# Designing an antibody Fv against a bacterial RidA family protein

The target is a bacterial RidA family protein: MEKQSVKAVSTKEAPAAIGPYSQGVVAGDFLFISGQLALDPKSGEFIDGDITAMTRQVIRNVKAIAQSAGGDLDKVVKTTLYLADMGDFGAVNEVYAQYFKGVLPARAVVQAAALPKGGRIEMEAIVKLT

The starting Fv, numbered sequentially along each chain: VH: EVQLVQSGAEVKKPGESLKISCKGSGYTFTYYWIGWVRQMPGKGLEWMGIIFPNIDLTRYSPSFQGQVTISADKSITTAYLQWSSLKASDTAMYYCARTTKGYTARGIDLWGQGTLVTVSS VL: DIVMTQTPLSSPVTLGQPASISCRSSQSLLYRNGNNYLSWLQQRPGQPPRLLIYEASTRASGVPDRFSGSGAGTDFTLKISRVEAEDVGVYYCMQSAKLPYTFGGGTKVEIK

In silico complex, binder last:
Amino acid sequence: MEKQSVKAVSTKEAPAAIGPYSQGVVAGDFLFISGQLALDPKSGEFIDGDITAMTRQVIRNVKAIAQSAGGDLDKVVKTTLYLADMGDFGAVNEVYAQYFKGVLPARAVVQAAALPKGGRIEMEAIVKLT
Amino acid sequence: EVQLVQSGAEVKKPGESLKISCKGSGYTFTYYWIGWVRQMPGKGLEWMGIIFPNIDLTRYSPSFQGQVTISADKSITTAYLQWSSLKASDTAMYYCARTTKGYTARGIDLWGQGTLVTVSS
Amino acid sequence: DIVMTQTPLSSPVTLGQPASISCRSSQSLLYRNGNNYLSWLQQRPGQPPRLLIYEASTRASGVPDRFSGSGAGTDFTLKISRVEAEDVGVYYCMQSAKLPYTFGGGTKVEIK
């Protein structure tokens, strides 16, 4: 039986990778999801809306990538949130709690000096597929 | 119509190879896991393994690891179960089965009609 | 592996009377998202298995309401409120909480 290789994952249901990275990479039982911004998957542009709407879009993008590899949000074991302003954490956390329930993923939240494209929130995730 | 259609019954001798197929139609094949289940004559159901065809991610039950090969060809929406050397004890009905979209706890929502494999000298 | 224990092995039932099938798992099937990943399958004679109940208590599409599932954690029950001739067959519980997926040993329902 041949060993599992490292495999890139992509889906049109999440914003396209527009640089030297993959939307996600599968290695063994784990999927590593690239940092997601609040971009509309179709247009590739930031959605219109407040931090609550942005947080929903970020999580939807993570979910779409997870599903393309045979997982879903209930298989996420680790998240890292990057905020442009820690003052947004309360609102971000309220939305986050709507999507992650039960035994919760391990989580880090940090304020960044800047995010790509001037974003306000970015999330990366690790999924255990099996 | 959403369905899994399996290849026809097989009669084989010990030591021969065999590859049976399971074709999915009426749905987006690459969004679902496909599993294989064995039912020996007069016995219950045994989970053999599972594949996510979009990325060829496979996992086997420990009892079947190294005994069979599960594969898929997403271009023709087909999953396969393969033996390199059949044994008489492989005589059984084999089912393919689809999970719900994504990795899912909703269980198996679609079953193939089964493929009877008979291995005798 | 999670061991699934089904009782009874055989359930002869008079037409129109209820039947009850028990399934116990060696580990909790309560998943981190709050769902119990237990399914009930029906296999009529000469046919492939068919999904009846998923997530312990939710009926699959097209399944008559005389079938109901209940339970949580490690103890689950399938009930048929009024057994009909078409309900003859073998019933299996199955867990999908952890790979490998595992089945109960089956319960044969038959008309006496």
């Amino acid at each position: 039986m041949e060993k599992q290789s490292v495999k890139a994952v992509s889906t049109k249901e999440a914003p396209a990778a527009i640089g030297p990275y993959s939307q996600g990479v599968v290695a063994g039982d784990f999927l590593f999801i690239s940092g997601q911004l609040a971009l509309d998957p179709k247009s590739g542009e930031f959605i219109d809306g407040d931090i609550t709407a942005m947080t929903r879009q970020v999580i939807r993008n993570v979910k779409a990538i997870a599903q393309s590899a045979g997982g879903d949000l209930d298989k996420v074991v680790k998240t890292t949130l990057y905020l442009a302003d820690m003052g947004d954490f309360g609102a971000v956390n309220e939305v986050y709690a709507q999507y992650f329930k039960g035994v919760l993923p391990a989580r880090a939240v940090v304020q960044a000096a800047a995010l790509p494209k001037g974003g306000r929130i970015e999330m990366e995730a690790i999924v255990k597929l099996t | 119509e959403v369905q899994l259609v399996q290849s026809g019954a097989e009669v084989k001798k010990p030591g021969e190879s065999l590859k049976i197929s399971c074709k999915g139609s009426g749905y987006t094949f690459t969004y679902y896991w496909i599993g294989w289940v064995r039912q020996m004559p007069g016995k219950g159901l045994e989970w053999m393994g599972i594949i996510f065809p979009n990325i060829d991610l496979t996992r086997y039950s420990p009892s079947f690891q190294g005994q069979v090969t599960i594969s898929a060809d997403k271009s023709i929406t087909t999953a396969y179960l393969q033996w390199s050397s059949l044994k008489a004890s492989d005589t059984a009905m084999y089912y393919c089965a689809r999970t719900t979209k994504g990795y899912t706890a909703r269980g198996i929502d679609l079953w193939g009609q089964g493929t009877l494999v008979t291995v005798s000298s | 592996d999670i061991v699934m224990t089904q009782t009874p092995l055989s359930s002869p039932v008079t037409l129109g009377q209820p039947a009850s099938i028990s399934c116990r798992s060696s580990q909790s099937l309560l998943y981190r998202n709050g769902n119990n990943y237990l399914s009930w399958l029906q296999q009529r004679p000469g046919q492939p298995p068919r999904l009846l109940i998923y997530e312990a208590s939710t009926r699959a599409s097209g399944v008559p309401d005389r079938f109901s599932g209940s339970g949580a954690g490690t103890d689950f029950t399938l009930k048929i409120s009024r057994v009909e001739a078409e309900d003859v067959g073998v019933y299996y519980c199955m867990q999908s909480a952890k790979l490998p997926y595992t089945f109960g040993g089956g319960t044969k329902v038959e008309i006496k």

Every structure and every change in binding described here is computed rather than measured.

## The heavy-chain loops and their neighbours

VH T30A edits a CDR-H1 residue with no steady target contact. Does it raise affinity, lower it or leave it alone? Predicted affinity rises, and this mutant becomes the working design. The alanine makes no lasting contact either, but VH Y31 now meets target Q67 and S68, while VL Y37 loses its hydrogen bond to target D74. The benefit may come from the loop settling differently.

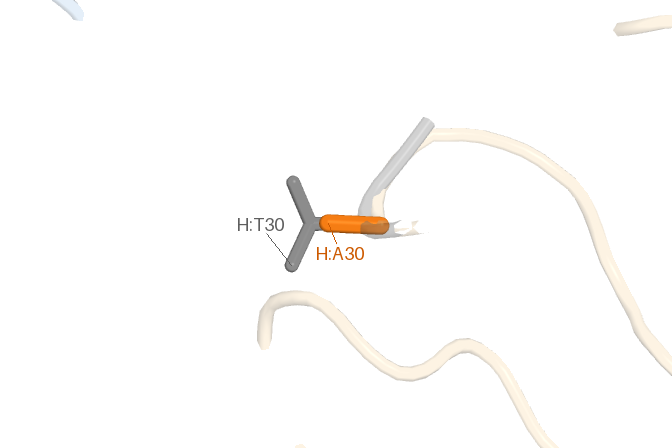
VH T30A has no target residue near enough to draw; close-ups show old side chains gray, new ones orange and target residues blue. The close-ups each come from a single predicted structure, whose polar contacts are dashed; the text counts only contacts that most of the models share.

VH L57G + Y103D replaces residues resting against target L129 and K75, respectively. Can this mutant out-bind the working design? No, it is predicted to fall far short, and cannot be placed reliably. Aspartate might seem to suit a lysine, but losing two large packing surfaces probably costs more.

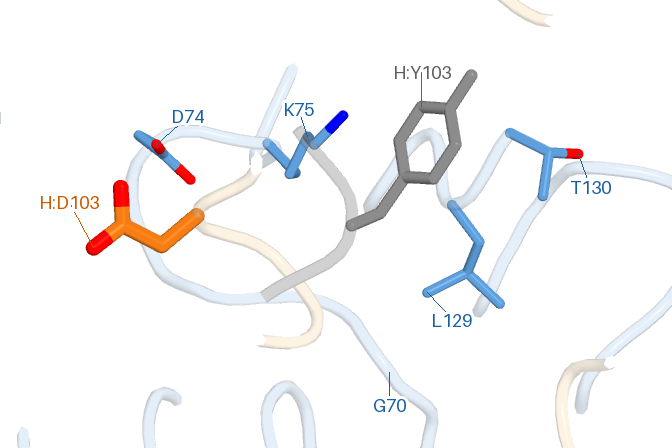
VH Y103D, overlaid on the earlier pose near target K75, L129 and T130.

In VH N54V + I55A + L57R + VL R32G, the old asparagine hydrogen-bonds to target S68's backbone, the isoleucine touches target K7 and A69, and the leucine meets target L129. The old arginine bonds to the target backbone at D74, V76 and V103. Does the grip change? Yes, the modelled hold is much weaker, with no clear binding position. Lost backbone bonds and lost packing could both contribute.

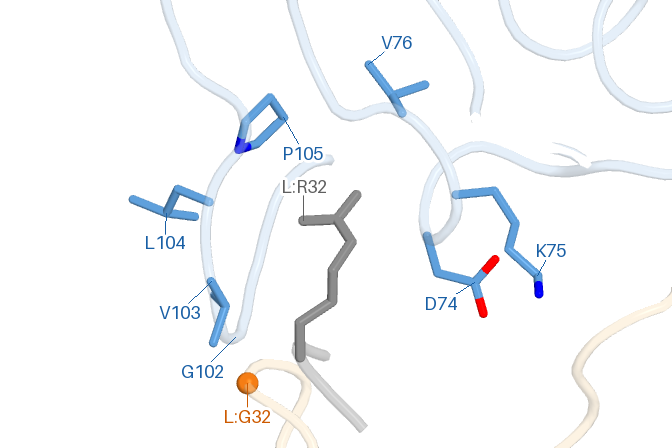
VL R32G, overlaid on the earlier pose near target D74, V76 and V103.

VH A30D + W33G + N54S + I55A changes the same asparagine and isoleucine, a non-contacting alanine, and a tryptophan that bonds to target G70's backbone and lies against G70 and T130. Will the target be bound less tightly? Yes, far less in the prediction, and no dependable pose emerges. Shrinking three contact residues probably hollows out the interface.

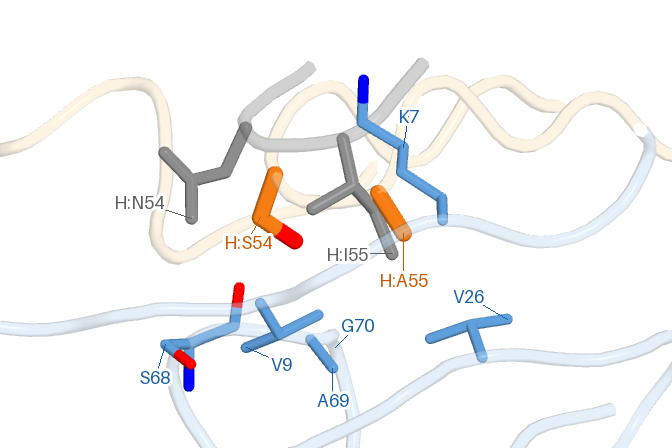
VH N54S + I55A, overlaid on the earlier pose near target K7, S68 and A69.

## Around CDR-H2 position 52

VH F52L + R59N removes a ring covering target S68, A69 and G70, and an arginine that forms a salt bridge with target D29 and hydrogen bonds with target G28 and T130. Is this affinity-enhancing, reducing or neutral? It is computed to be strongly reducing, leaving the pose uncertain. Short, neutral asparagine probably cannot maintain the arginine's network, though the leucine may share the blame.

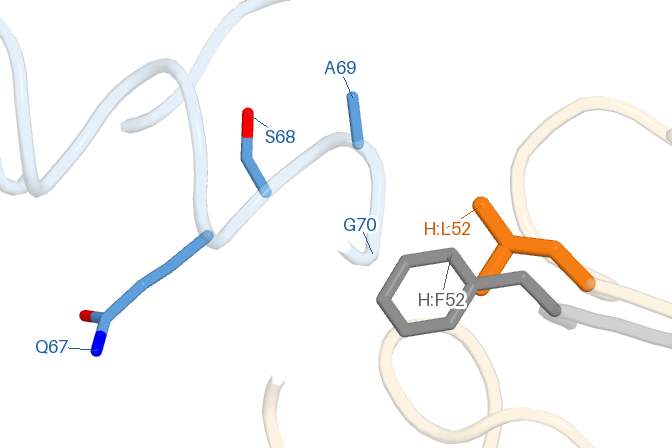
VH F52L beside target S68, A69 and G70.

VH F52L + N54D + K101R + VL N33D alters that ring, the asparagine bonded to target S68, a lysine grazing target Q67, and an asparagine bonded to target D74. Can it beat the working design? No, the prediction is roughly a tie, and the edits are dropped. The pose differs: VH L52 meets target R56, VH D54 forms a salt bridge with target R60, and VH R101 touches target I47, while VL D33 has no steady partner. The tie therefore says little about the original site.

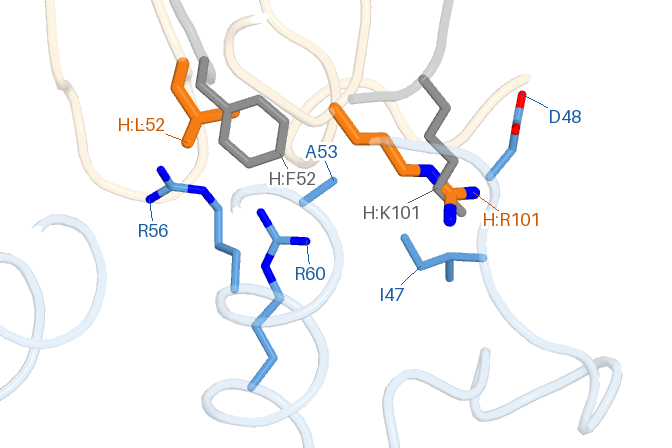
VH F52L + K101R near target I47, R56 and R60, with the old binder overlaid on the new pose.

VH F52Y + T104S adds a hydroxyl to the same ring and trims a threonine that brushes target D74 and K75. Does the binder hold on any differently? Yes, its predicted hold weakens. The tyrosine bonds to target Q67's backbone but leaves S68, and VL R32 loses hydrogen bonds to target D74, V76 and V103. One new bond may shift the fit enough to break others.

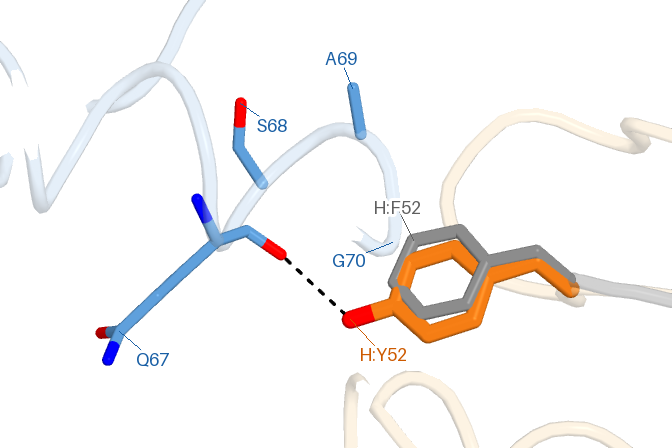
VH F52Y beside target Q67, S68, A69 and G70.

VH W33P + F52I + Y103H + VL Y31F replaces two rings over target G70 and two tyrosines against target K75. Will binding be looser? Yes, it is expected to be far looser, with no trustworthy placement. Lost aromatic surface is a plausible cause, and proline may also distort CDR-H1.

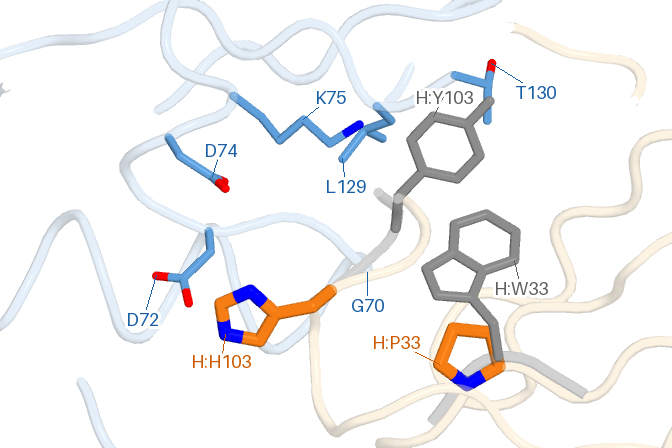
VH W33P + Y103H, overlaid on the earlier pose near target G70, K75 and T130.

## CDR-H3 and the surrounding loops

VH D56G + K101H changes an aspartate that now has no steady partner and the lysine grazing target Q67. Does affinity go up, down or nowhere? It goes up in the model, and both edits join the working design. Neither new residue holds a contact, but VH Y103 gains one with target G71, suggesting an indirect effect on loop shape.

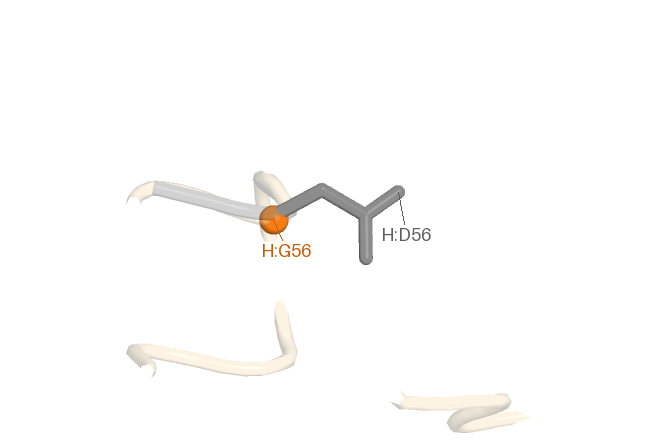
VH D56G, with no target residue close enough to show.

VH T99S + VL A97L changes two residues without lasting target contacts. Can this mutant bind better? No, it is predicted to bind worse. Neither replacement engages the target, yet VH Y103 loses target Q67 and G71, and VH T104 loses target K75. The bulkier leucine might displace CDR-H3, although the two edits are not tested separately.

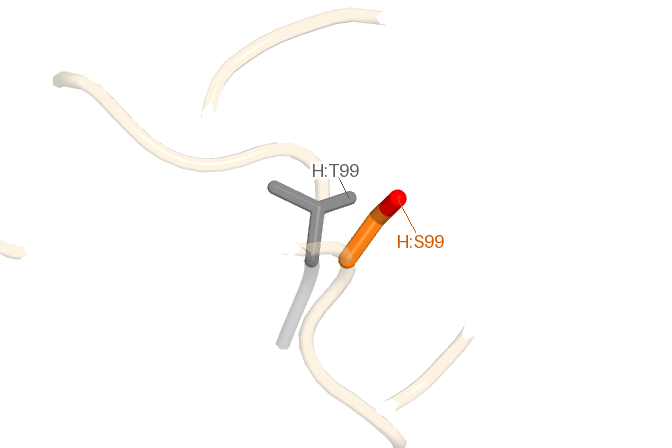
VH T99S, with no target residue within drawing range.

VH Y31D + W33I + I55A + R106N replaces a tyrosine against target Q67 and S68, the tryptophan over target G70, an isoleucine now touching target V9 and A69, and an arginine salt-bridged to target D74. Does the hold change? Yes, the computed hold drops sharply, and the pose is unresolved. Less packing and a missing charge pair could both matter.

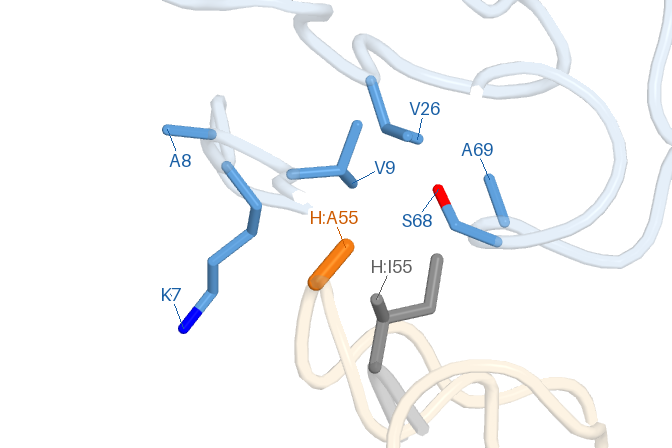
VH I55A, overlaid on the earlier pose near target V9, V26 and A69.

VH N54S + VL R32G shortens two residues bonded to the target backbone, the first at S68 and the second at D74 and V103. Is the target bound less tightly? Yes, much less by prediction, with no convincing pose. Serine may be too short to keep its bond, and glycine has no side chain to replace the arginine's.

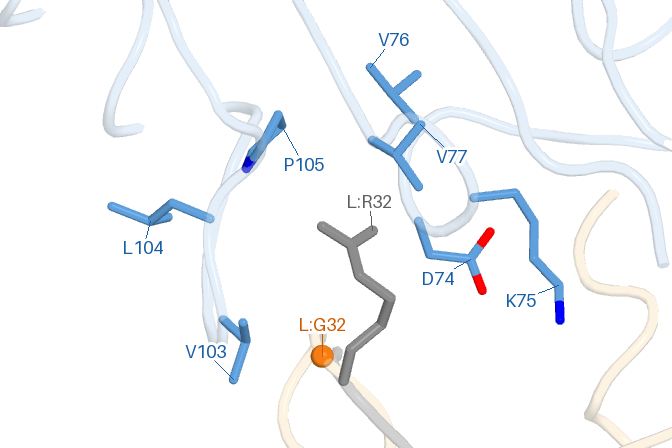
VL R32G, overlaid on the earlier pose beside target D74, V76 and V103.

VH Y32K + T99S + T104G + VL Y37A changes two non-contacting residues, a threonine against target K75, and a tyrosine again bonded to target D74. Is this enhancing, reducing or neutral? It greatly enhances predicted affinity and becomes the working design.

The glycine only grazes target K75, the other new residues make no steady contact, and VL N33 loses its bond to target D74. However, VH Y103 leaves target Q67 and G71 to lie against K75, bonding to that lysine through its own backbone and also to the backbone of target K128. Smaller neighbours may let CDR-H3 reseat, though no single edit can take the credit.

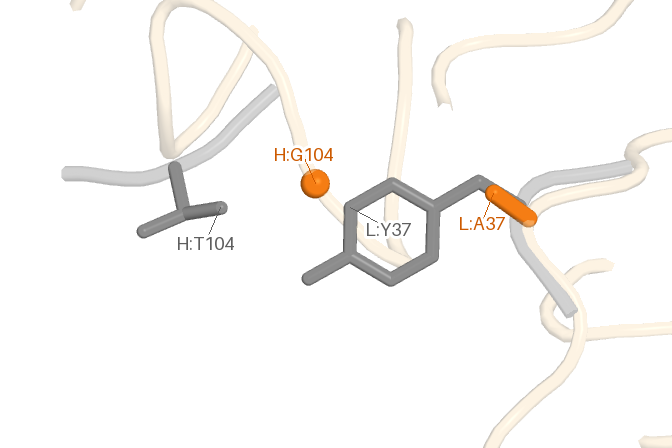
VH T104G + VL Y37A, with the old binder overlaid on the new pose and no target residue near enough to draw.

## The contacts at target S68 and K75

VH N54Y replaces the asparagine bonded to target S68's backbone. Can it out-bind the working design? No, it falls short in the prediction. The tyrosine still touches S68 but bonds to target S10's backbone instead, suggesting that the compact amide fits this spot better.

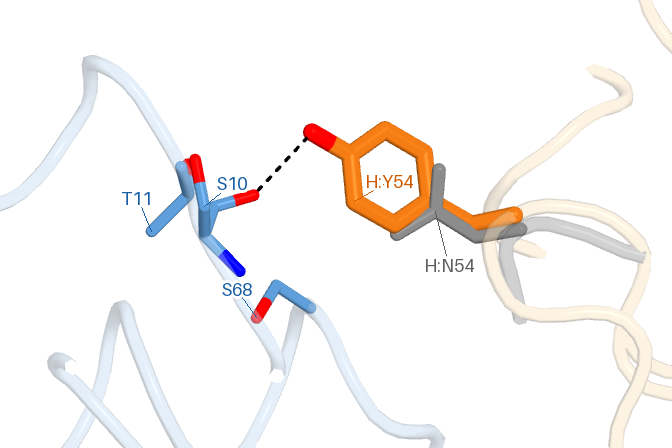
VH N54Y beside target S10, T11 and S68.

VH F52L + Y103W changes the ring over target S68 to G70 and the tyrosine now engaging target K75 and K128 to T130. Is the grip any different? Yes, it is modelled as far weaker. The leucine loses target S68, and the tryptophan keeps only the backbone bond to target K75 and contact with T130. Other contacts rearrange too, so both replacements may be the wrong shape.

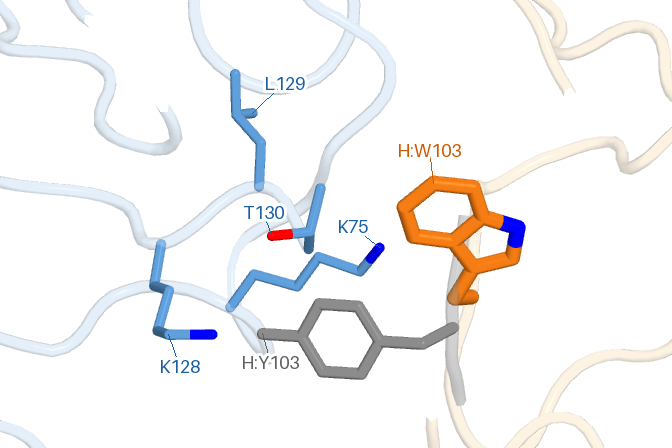
VH Y103W beside target K75, K128, L129 and T130.

## The whole interface

The best design carries VH T30A + Y32K + D56G + T99S + K101H + T104G + VL Y37A. It has a confidently modelled interface and is predicted to bind far better than the start.

Its sequence: VH: EVQLVQSGAEVKKPGESLKISCKGSGYTFAYKWIGWVRQMPGKGLEWMGIIFPNIGLTRYSPSFQGQVTISADKSITTAYLQWSSLKASDTAMYYCARSTHGYGARGIDLWGQGTLVTVSS VL: DIVMTQTPLSSPVTLGQPASISCRSSQSLLYRNGNNALSWLQQRPGQPPRLLIYEASTRASGVPDRFSGSGAGTDFTLKISRVEAEDVGVYYCMQSAKLPYTFGGGTKVEIK

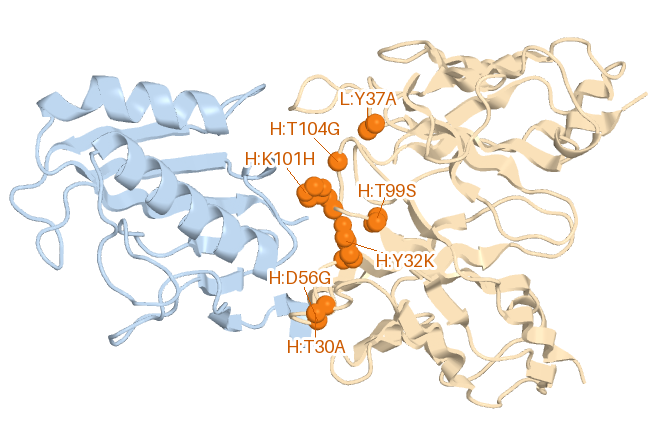
The final complex, with the target pale blue, the binder pale orange and changed side chains as orange spheres.

The predictions favor aromatic rings at VH Y31, W33 and F52 over target Q67 to G70, and a tyrosine at VH 103 between target K75 and the target's C-terminus. They favor a compact amide at VH 54 and arginine at VL 32 for bonding to the target backbone, with arginine at VH 59 pairing with target D29. Hydrophobic VH I55, VH L57 and VL L99 complete the packing.

Most of these preferences are inferred from combined edits, but they argue against shrinking these residues or enlarging VH N54. The predicted gains come from keeping the main contact residues and editing their neighbours, often to smaller side chains.